Side-chain changes in a minibinder against a DUF5655 protein

The target is a DUF5655 domain-containing protein from Eubacteriales: MTADVLAFLEGDPGRVTLFEAVEKVIAALGPSEYRVSKSQIAWKNPLNFAFVSLPQRWYPGWSESALLLTFGLGRRVEGDKIFRAVEPYPGRWTHHVMLNRPEDLDGAVRAWLAEAYDFSQAKRRKKKGTSRPLPPSKEGD

The starting design is a minibinder of 63 residues in three helices: SEEERERRDQRRLKEFDETTDALDINVILDFIDDGMDDKNPNLRDRMRRLKRVLERKLRRLAQ

The predicted pose of the binder on its target:
């Protein structure tokens, strides 16, 4: 764990435990890098696919050690762990999962993180502008 | 139909603006940055408009 991550988590042992659980799940998906910013820790390869942030300022009533896990998919998924889902533009769904304990990273959440990772790979080919053609009108005209 | 698409986009942005919070916004701004190099000019234009809306809201929430 880097010093930037520990500072972001404010040294909270519960947050550290949850972050390490998330990091382990994401590492198992394949290579990625993360960046620590003021508001979040973001994983990318090559594009952003998952985030960890601190929910306490915006969502009162959760544990002081809770972490908010966020991932992006090309579709909306449903499940008891989905705290919130938002579609900022067509075909892009952000999903939030509140983590209170490492076991909250269950099979469904891990499968969604794997899908988010794969989604990032597909968008990379599009972003690089390779000769691979895109399906017509997928992005809405 | 460009005008119809624009009206749908504006309704979506308004609904999104009304329901998003700061944690949504920071994540979505990173996703927008991923999309700014997209080859589709309509997608880039949507990303620029959404970015402006979200940055304004983030400033309001930071007060």
């Amino acid at each position: 764990m880097t010093a930037d991550v520990l500072a972001f988590l404010e040294g909270d042992p519960g947050r550290v435990t949850l972050f390490e659980a998330v990091e382990k799940v994401i590492a198992a998906l394949g290579p990625s890098e993360y960046r620590v910013s003021k508001s979040q820790i973001a994983w990318k390869n090559p594009l952003n696919f998952a985030f960890v942030s601190l929910p306490q300022r915006w969502y009162p009533g959760w544990s002081e050690s809770a972490l908010l896990l966020t991932f992006g998919l090309g579709r909306r998924v449903e499940g008891d762990k989905i705290f919130r889902a938002v579609e900022p533009y067509p075909g892009r769904w952000t999903h939030h999962v509140m983590l209170n304990r490492p076991e909250d990273l269950d099979g469904a959440v891990r499968a969604w993180l794997a899908e988010a990772y794969d989604f990032s790979q597909a968008k990379r080919r599009k972003k690089k502008g390779t000769s691979r053609p895109l399906p017509p009108s997928k992005e809405g005209d | 139909s460009e005008e119809e698409r624009e009206r749908r986009d504006q309704r979506r942005l308004k609904e999104f603006d009304e329901t998003t919070d700061a944690l949504d916004i920071n994540v979505i701004l990173d996703f927008i940055d991923d999309g700014m190099d997209d080859k589709n000019p309509n997608l880039r234009d949507r990303m620029r408009r959404l970015k402006r809306v979200l940055e304004r809201k983030l400033r309001r929430l930071a007060q």

The site consists mainly of strands and loops. There the target offers nonpolar surface at Phe51, Trp58, Tyr59, Leu68, Pro88 and Tyr89, and positive charge at Arg35, Arg84, Arg92 and the helical Lys123 and Lys127. The binder's second helix makes most of the contact.

All structures and binding effects described here are computed, not measured. Each variant is compared with the parent, meaning the best design up to that point.

1. What does mutating glycine 35 to aspartate in the binder's second helix do? It is predicted to strengthen binding greatly. Gly35 has no lasting contact, whereas Asp35 rests against target Tyr89, hydrogen-bonds to it, and forms salt bridges with target Arg92 and Lys123. Binder Ile32 also engages that tyrosine, and binder Asp21 meets target Trp58. Placing a carboxylate among basic residues probably explains much of the gain. This variant becomes the parent.

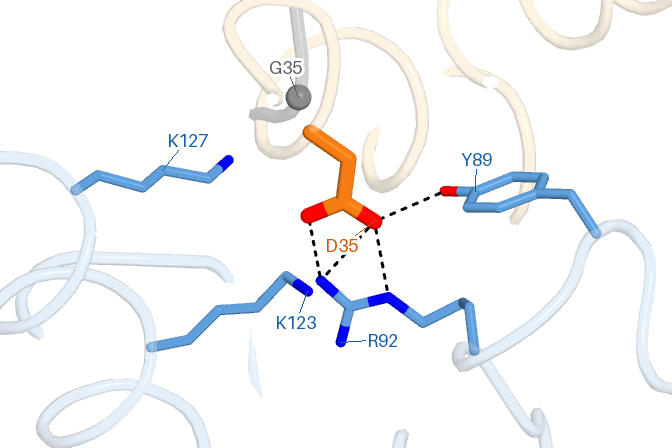
Glycine 35 to aspartate, with the old residue gray, the new one orange, and target Tyr89, Arg92, Lys123 and Lys127 blue. The close-ups each come from a single predicted structure, whose polar contacts are dashed; the text counts only contacts that most of the models share.

2. How does leucine 23 to isoleucine, early in the same helix, compare? Predicted binding is essentially unchanged, and the parent stays. Either isomer lies against target Trp58, Tyr59 and Leu68, suggesting that this hydrophobic patch is indifferent to where the side chain branches.

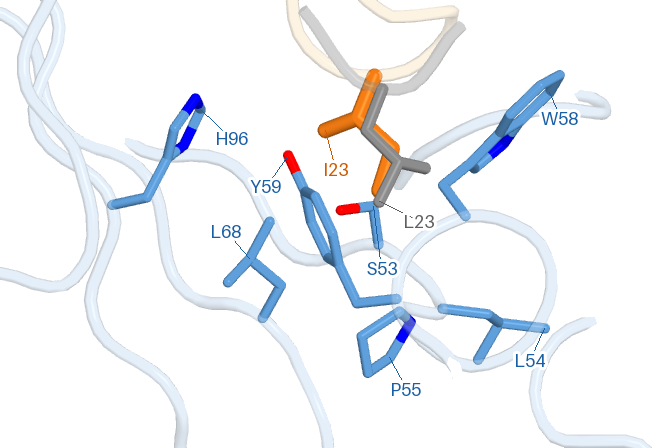
Leucine 23 to isoleucine, beside target Trp58, Tyr59 and Leu68.

3. What follows from aspartate 30 to glutamine, midway along the second helix? The variant scores about level with the parent and is set aside. Gln30 keeps contact with target Phe51 but gives up the salt bridge to target Arg35 and the hydrogen bond to target Gln40. Those bonds may do little more than repay the cost of stripping water from the aspartate.

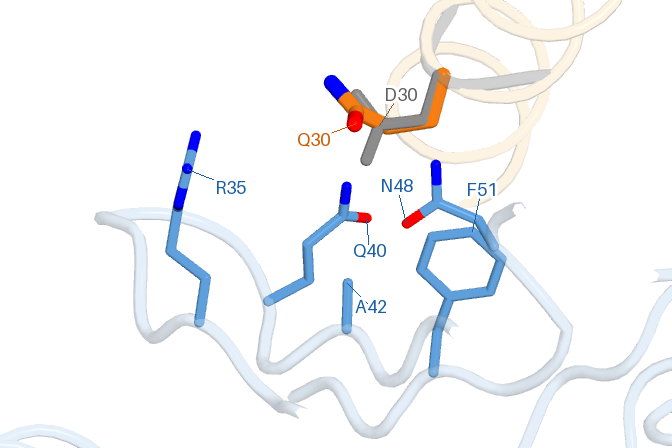
Aspartate 30 to glutamine, near target Arg35, Gln40 and Phe51.

4. Does valine 27 to isoleucine, a turn earlier, matter? The predicted effect is neutral, so Val27 remains. Both side chains sit on target Phe51 and Thr70, and the added carbon finds no new partner.

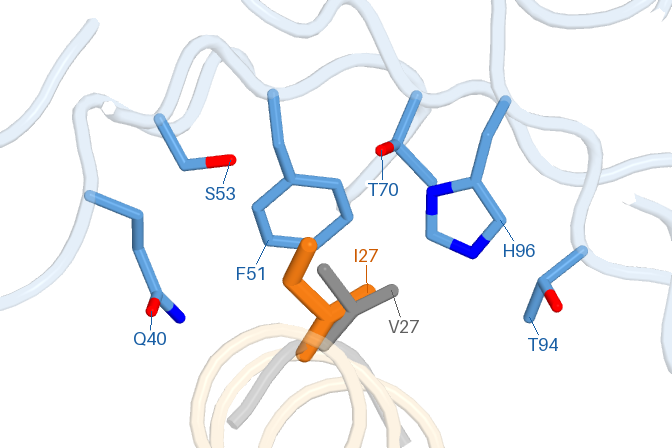
Valine 27 to isoleucine, with target Phe51 and Thr70.

5. What about leucine 61 to tyrosine, late in the third helix? No real change in binding is predicted, and the parent is kept. Tyrosine leans on target Trp58 just as leucine does, with no further contact from its ring or hydroxyl.

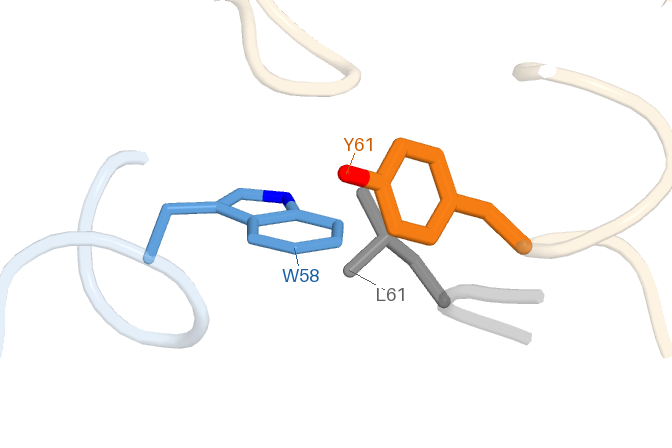
Leucine 61 to tyrosine, next to target Trp58.

6. How does aspartate 35 to tryptophan fare? It scores below the parent, which keeps Asp35. The indole lies against target Pro88 and Arg92, but the salt bridges and the hydrogen bond to target Tyr89 disappear. The binder also shifts, and its Asn26 and Phe31 lose hydrogen bonds to target Ser39 and Tyr89, respectively. Lost charge and added bulk may both contribute.

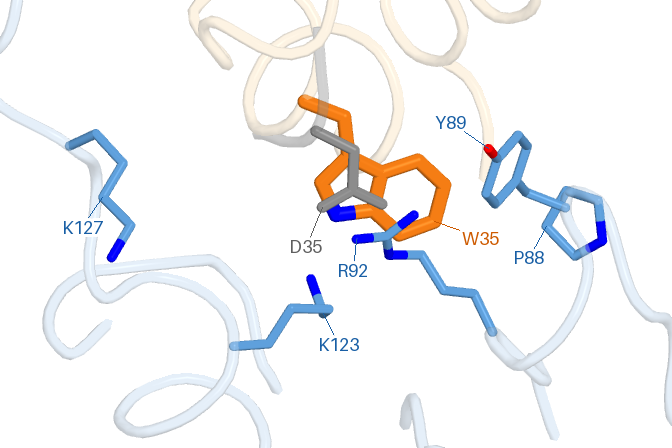
Aspartate 35 to tryptophan, among target Pro88, Tyr89, Arg92 and Lys123.

7. What is the effect of arginine 46 to phenylalanine in the third helix? It brings a predicted gain and is carried forward. Arg46 touches target Pro90, while Phe46 settles against target Tyr89. Binder Arg12 gains a hydrogen bond to the backbone of target Pro88, although binder Leu50 leaves target Pro88 and Tyr89. An aromatic ring plausibly suits this loop better than a positive charge does.

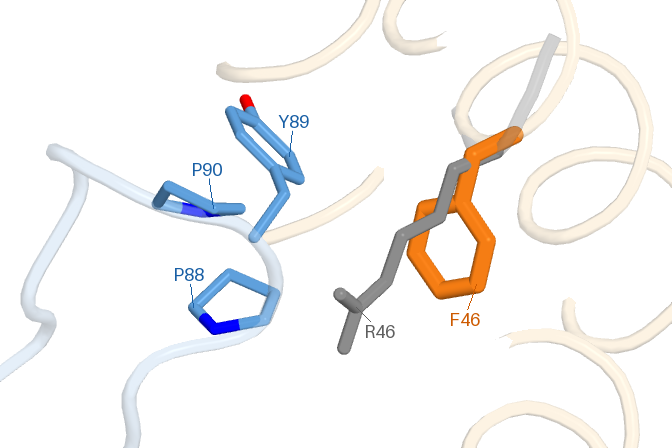
Arginine 46 to phenylalanine, by target Pro88, Tyr89 and Pro90.

8. With Phe46 in place, what does leucine 23 to isoleucine do? Predicted binding stays about the same, and leucine is retained. The contacts with target Trp58, Tyr59 and Leu68 again survive the swap.

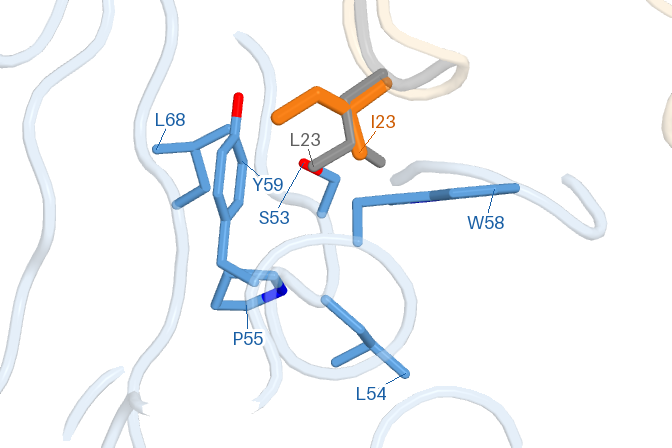
Leucine 23 to isoleucine, with target Pro55, Trp58, Tyr59 and Leu68.

9. Does glutamine 63 to phenylalanine, at the binder's C terminus, make a difference? The variant scores alongside the parent and is not adopted. Gln63 has no consistent partner and Phe63 only grazes target Arg57, so the ring probably buries little surface.

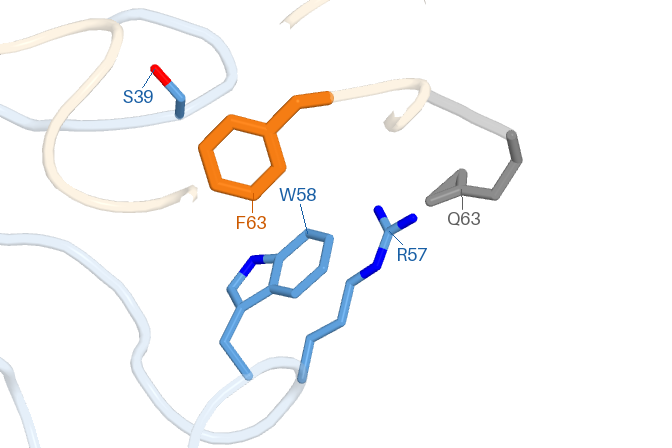
Glutamine 63 to phenylalanine, with the old binder superimposed on the new pose near target Ser39, Arg57 and Trp58.

10. What comes of aspartate 21 to glutamate, in the loop before the second helix? Neither a gain nor a loss is predicted, so Asp21 stays. Glu21 preserves the hydrogen bond to target Tyr59 and adds a salt bridge with target Arg84. The cost of ordering a longer side chain may offset the new pairing.

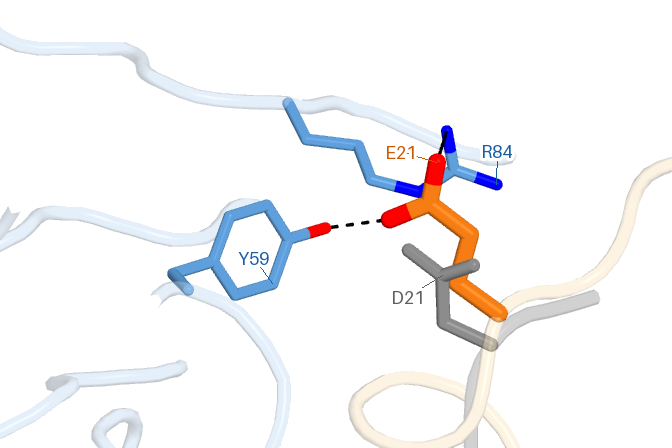
Aspartate 21 to glutamate, beside target Tyr59 and Arg84.

11. And aspartate 34 to glutamate, in the second helix? Predicted binding is about unchanged, and the parent stands. Glu34 reproduces the contact with target Leu47 and the hydrogen bonds to target Asn48 and Lys127, so either acid seems to fit. Elsewhere, binder Asp38 gains a salt bridge with target Lys123, while binder Leu43 and Phe46 come away from target Tyr89.

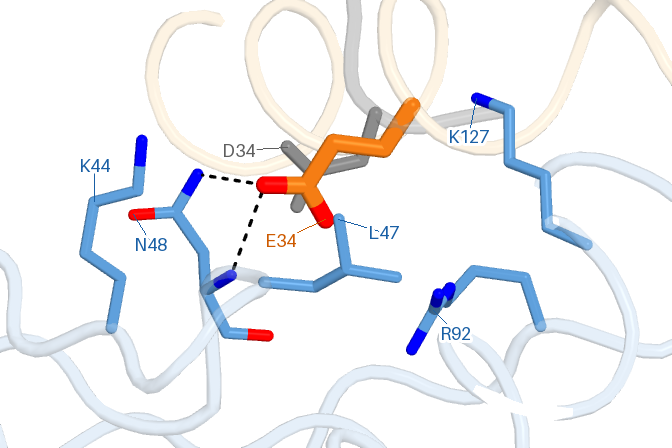
Aspartate 34 to glutamate, near target Leu47, Asn48 and Lys127.

12. Where does aspartate 35 to glutamine rank? It scores far below the parent and is dropped. In this parent, Asp35 hydrogen-bonds to target Tyr89 and pairs with target Arg92 and Lys127. The variant cannot be placed reliably on the target, so its contacts are unknown. Since glycine, tryptophan and glutamine all trail aspartate, negative charge is probably what this position needs.

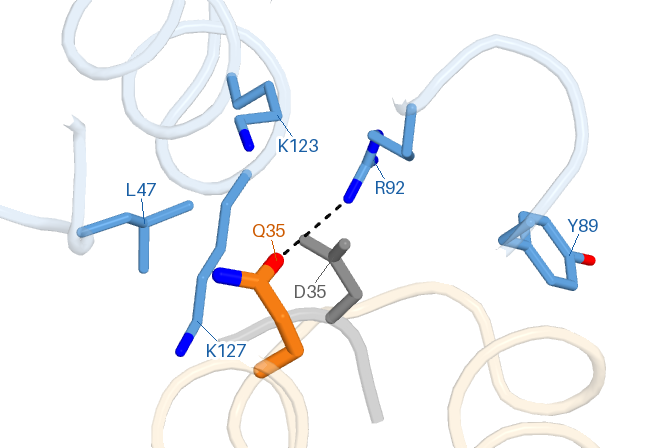
Aspartate 35 to glutamine, with target Tyr89, Arg92, Lys123 and Lys127.

13. How does the design respond to leucine 23 to methionine? The predicted effect is negligible, and Leu23 is kept. Methionine holds leucine's contacts and extends to target Phe83, Arg84 and His96, while binder Phe16 loses target Val86 and binder Leu43 loses target Tyr89. Wider reach at one position need not improve the whole interface.

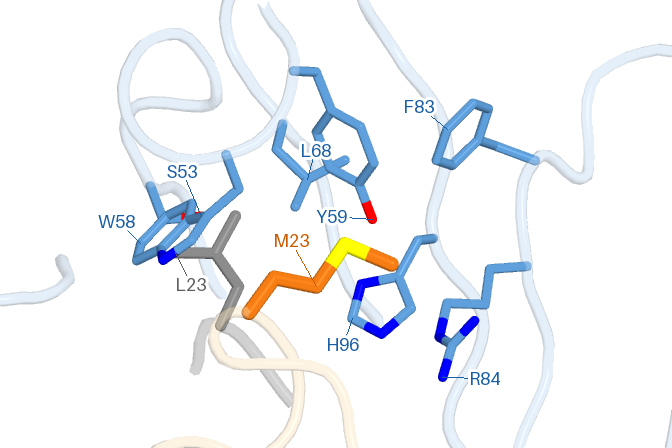
Leucine 23 to methionine, among target Trp58, Tyr59, Leu68, Phe83, Arg84 and His96.

14. What does aspartate 30 to glutamate change? Predicted binding holds steady, leaving the parent in place. Glu30 retains the salt bridge with target Arg35 and the contact with target Phe51, but not the hydrogen bond to target Gln40. As with glutamine here, that bond appears dispensable.

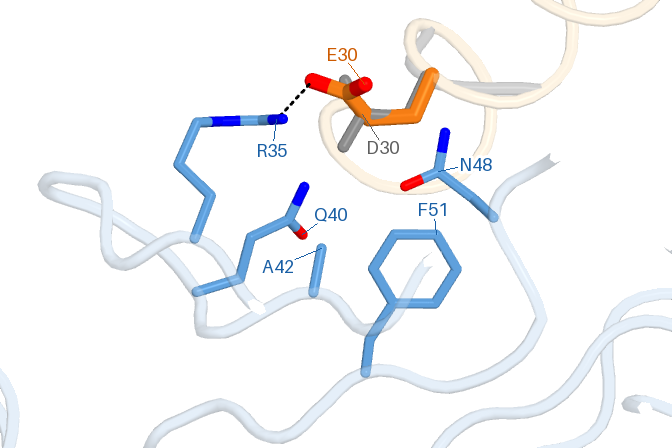
Aspartate 30 to glutamate, by target Arg35, Gln40 and Phe51.

15. What happens with aspartate 34 to tyrosine? The mutation is predicted to weaken binding and is discarded. Tyr34 still touches target Leu47 but loses the hydrogen bonds to target Asn48 and Lys127. Binder Asp30 also trades target Arg35 and Gln40 for target Asn48. Given that glutamate is tolerated, this polar network seems to suit a carboxylate better than a bulky ring.

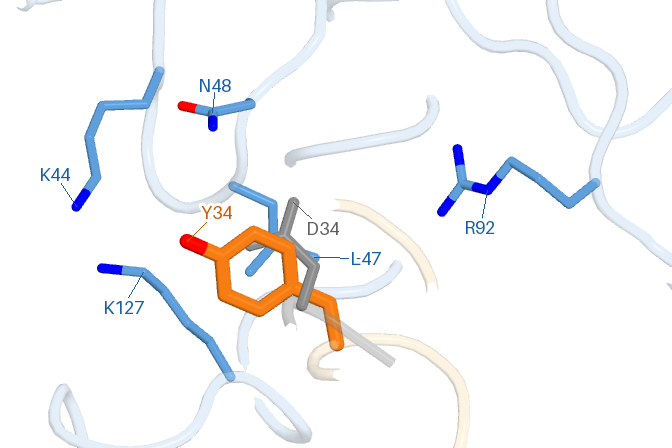
Aspartate 34 to tyrosine, beside target Leu47, Asn48 and Lys127.

16. How does phenylalanine 16 to leucine, in the first helix, turn out? Predicted binding is improved, and this variant becomes the parent. Phe16 covers target Val86 and Pro88, whereas Leu16 meets only the proline. Binder Asp21 replaces binder Asp24 against target Arg84, and binder Arg12 loses its hydrogen bond to target Pro88. The smaller side chain may fit more easily, but the contacts do not explain the gain.

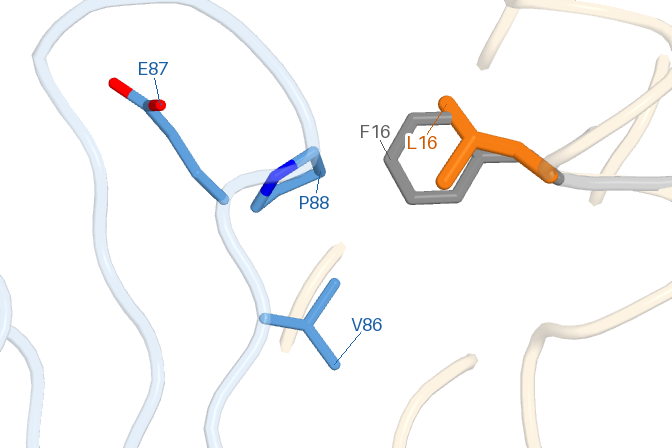
Phenylalanine 16 to leucine, near target Val86, Glu87 and Pro88.

17. What does leucine 23 to isoleucine do alongside Leu16? The variant scores roughly even with the parent and is not taken up. Ile23 exchanges target Pro55 for target His96 while keeping target Trp58, Tyr59 and Leu68, the partners shared by every residue tried here.

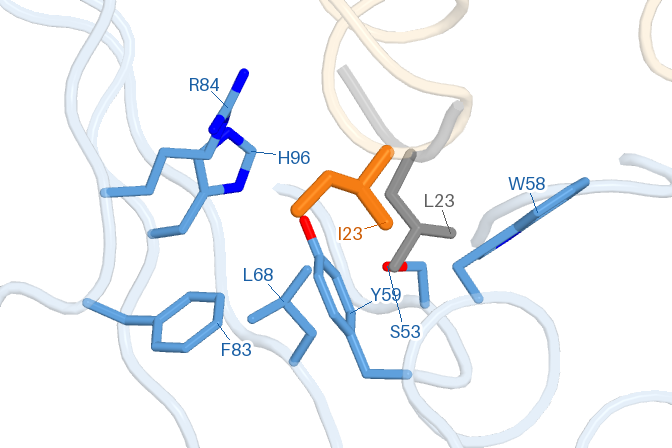
Leucine 23 to isoleucine, next to target Trp58, Tyr59, Leu68 and His96.

18. What results from aspartate 21 to alanine? Predicted binding is effectively unchanged, and the parent is retained. Asp21 hydrogen-bonds to target Tyr59 and now forms a salt bridge with target Arg84, while alanine merely brushes them. Binder Asp24 regains contact with that arginine, which may compensate, or the lost bonds may be worth little.

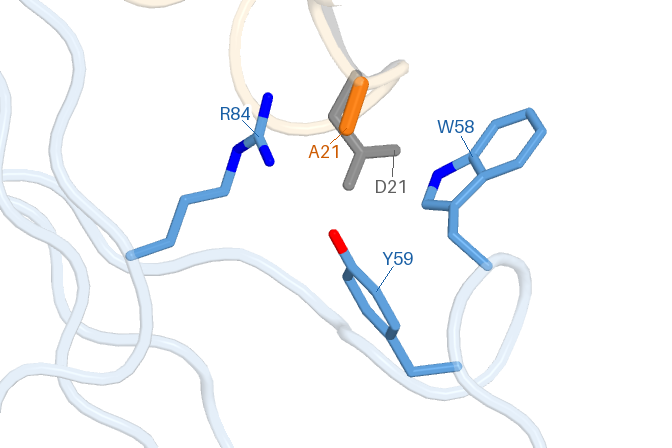
Aspartate 21 to alanine, with target Trp58, Tyr59 and Arg84.

The best design overall is variant 16, which combines glycine 35 to aspartate, arginine 46 to phenylalanine and phenylalanine 16 to leucine. It scores far above the start, and its interface is modelled with confidence.

Its sequence is: SEEERERRDQRRLKELDETTDALDINVILDFIDDDMDDKNPNLRDFMRRLKRVLERKLRRLAQ

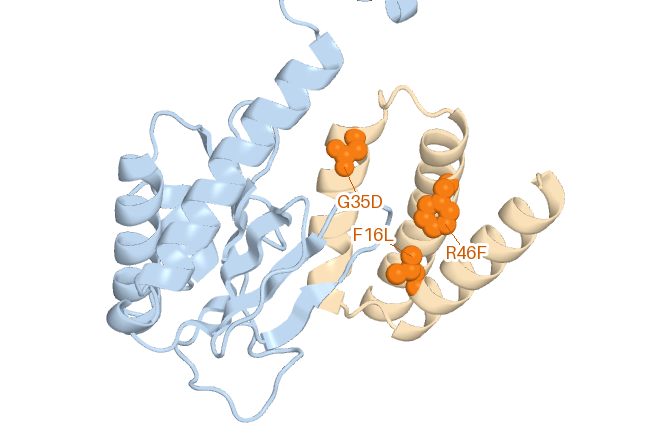
The final complex, with the target pale blue, the binder pale orange, and the side chains that differ from the start as orange spheres.

The predictions favor, above all, aspartate at binder position 35, facing target Tyr89, Arg92 and the nearby lysines. They also favor either acid at 34 beside target Asn48, phenylalanine over arginine at 46 against target Tyr89, and leucine over phenylalanine at 16 against target Pro88.

Much of the nonpolar contact comes from the second helix, where leucine, isoleucine or methionine serves at 23, and valine or isoleucine at 27. Binder Phe31 lies against target Phe51, Arg92 and Thr94, though no variant tests its importance. The mutations tried at binder positions 21, 30, 61 and 63 make little predicted difference, even when a salt bridge comes or goes. The choices the predictions warn against are glycine, glutamine or tryptophan at 35, and tyrosine at 34.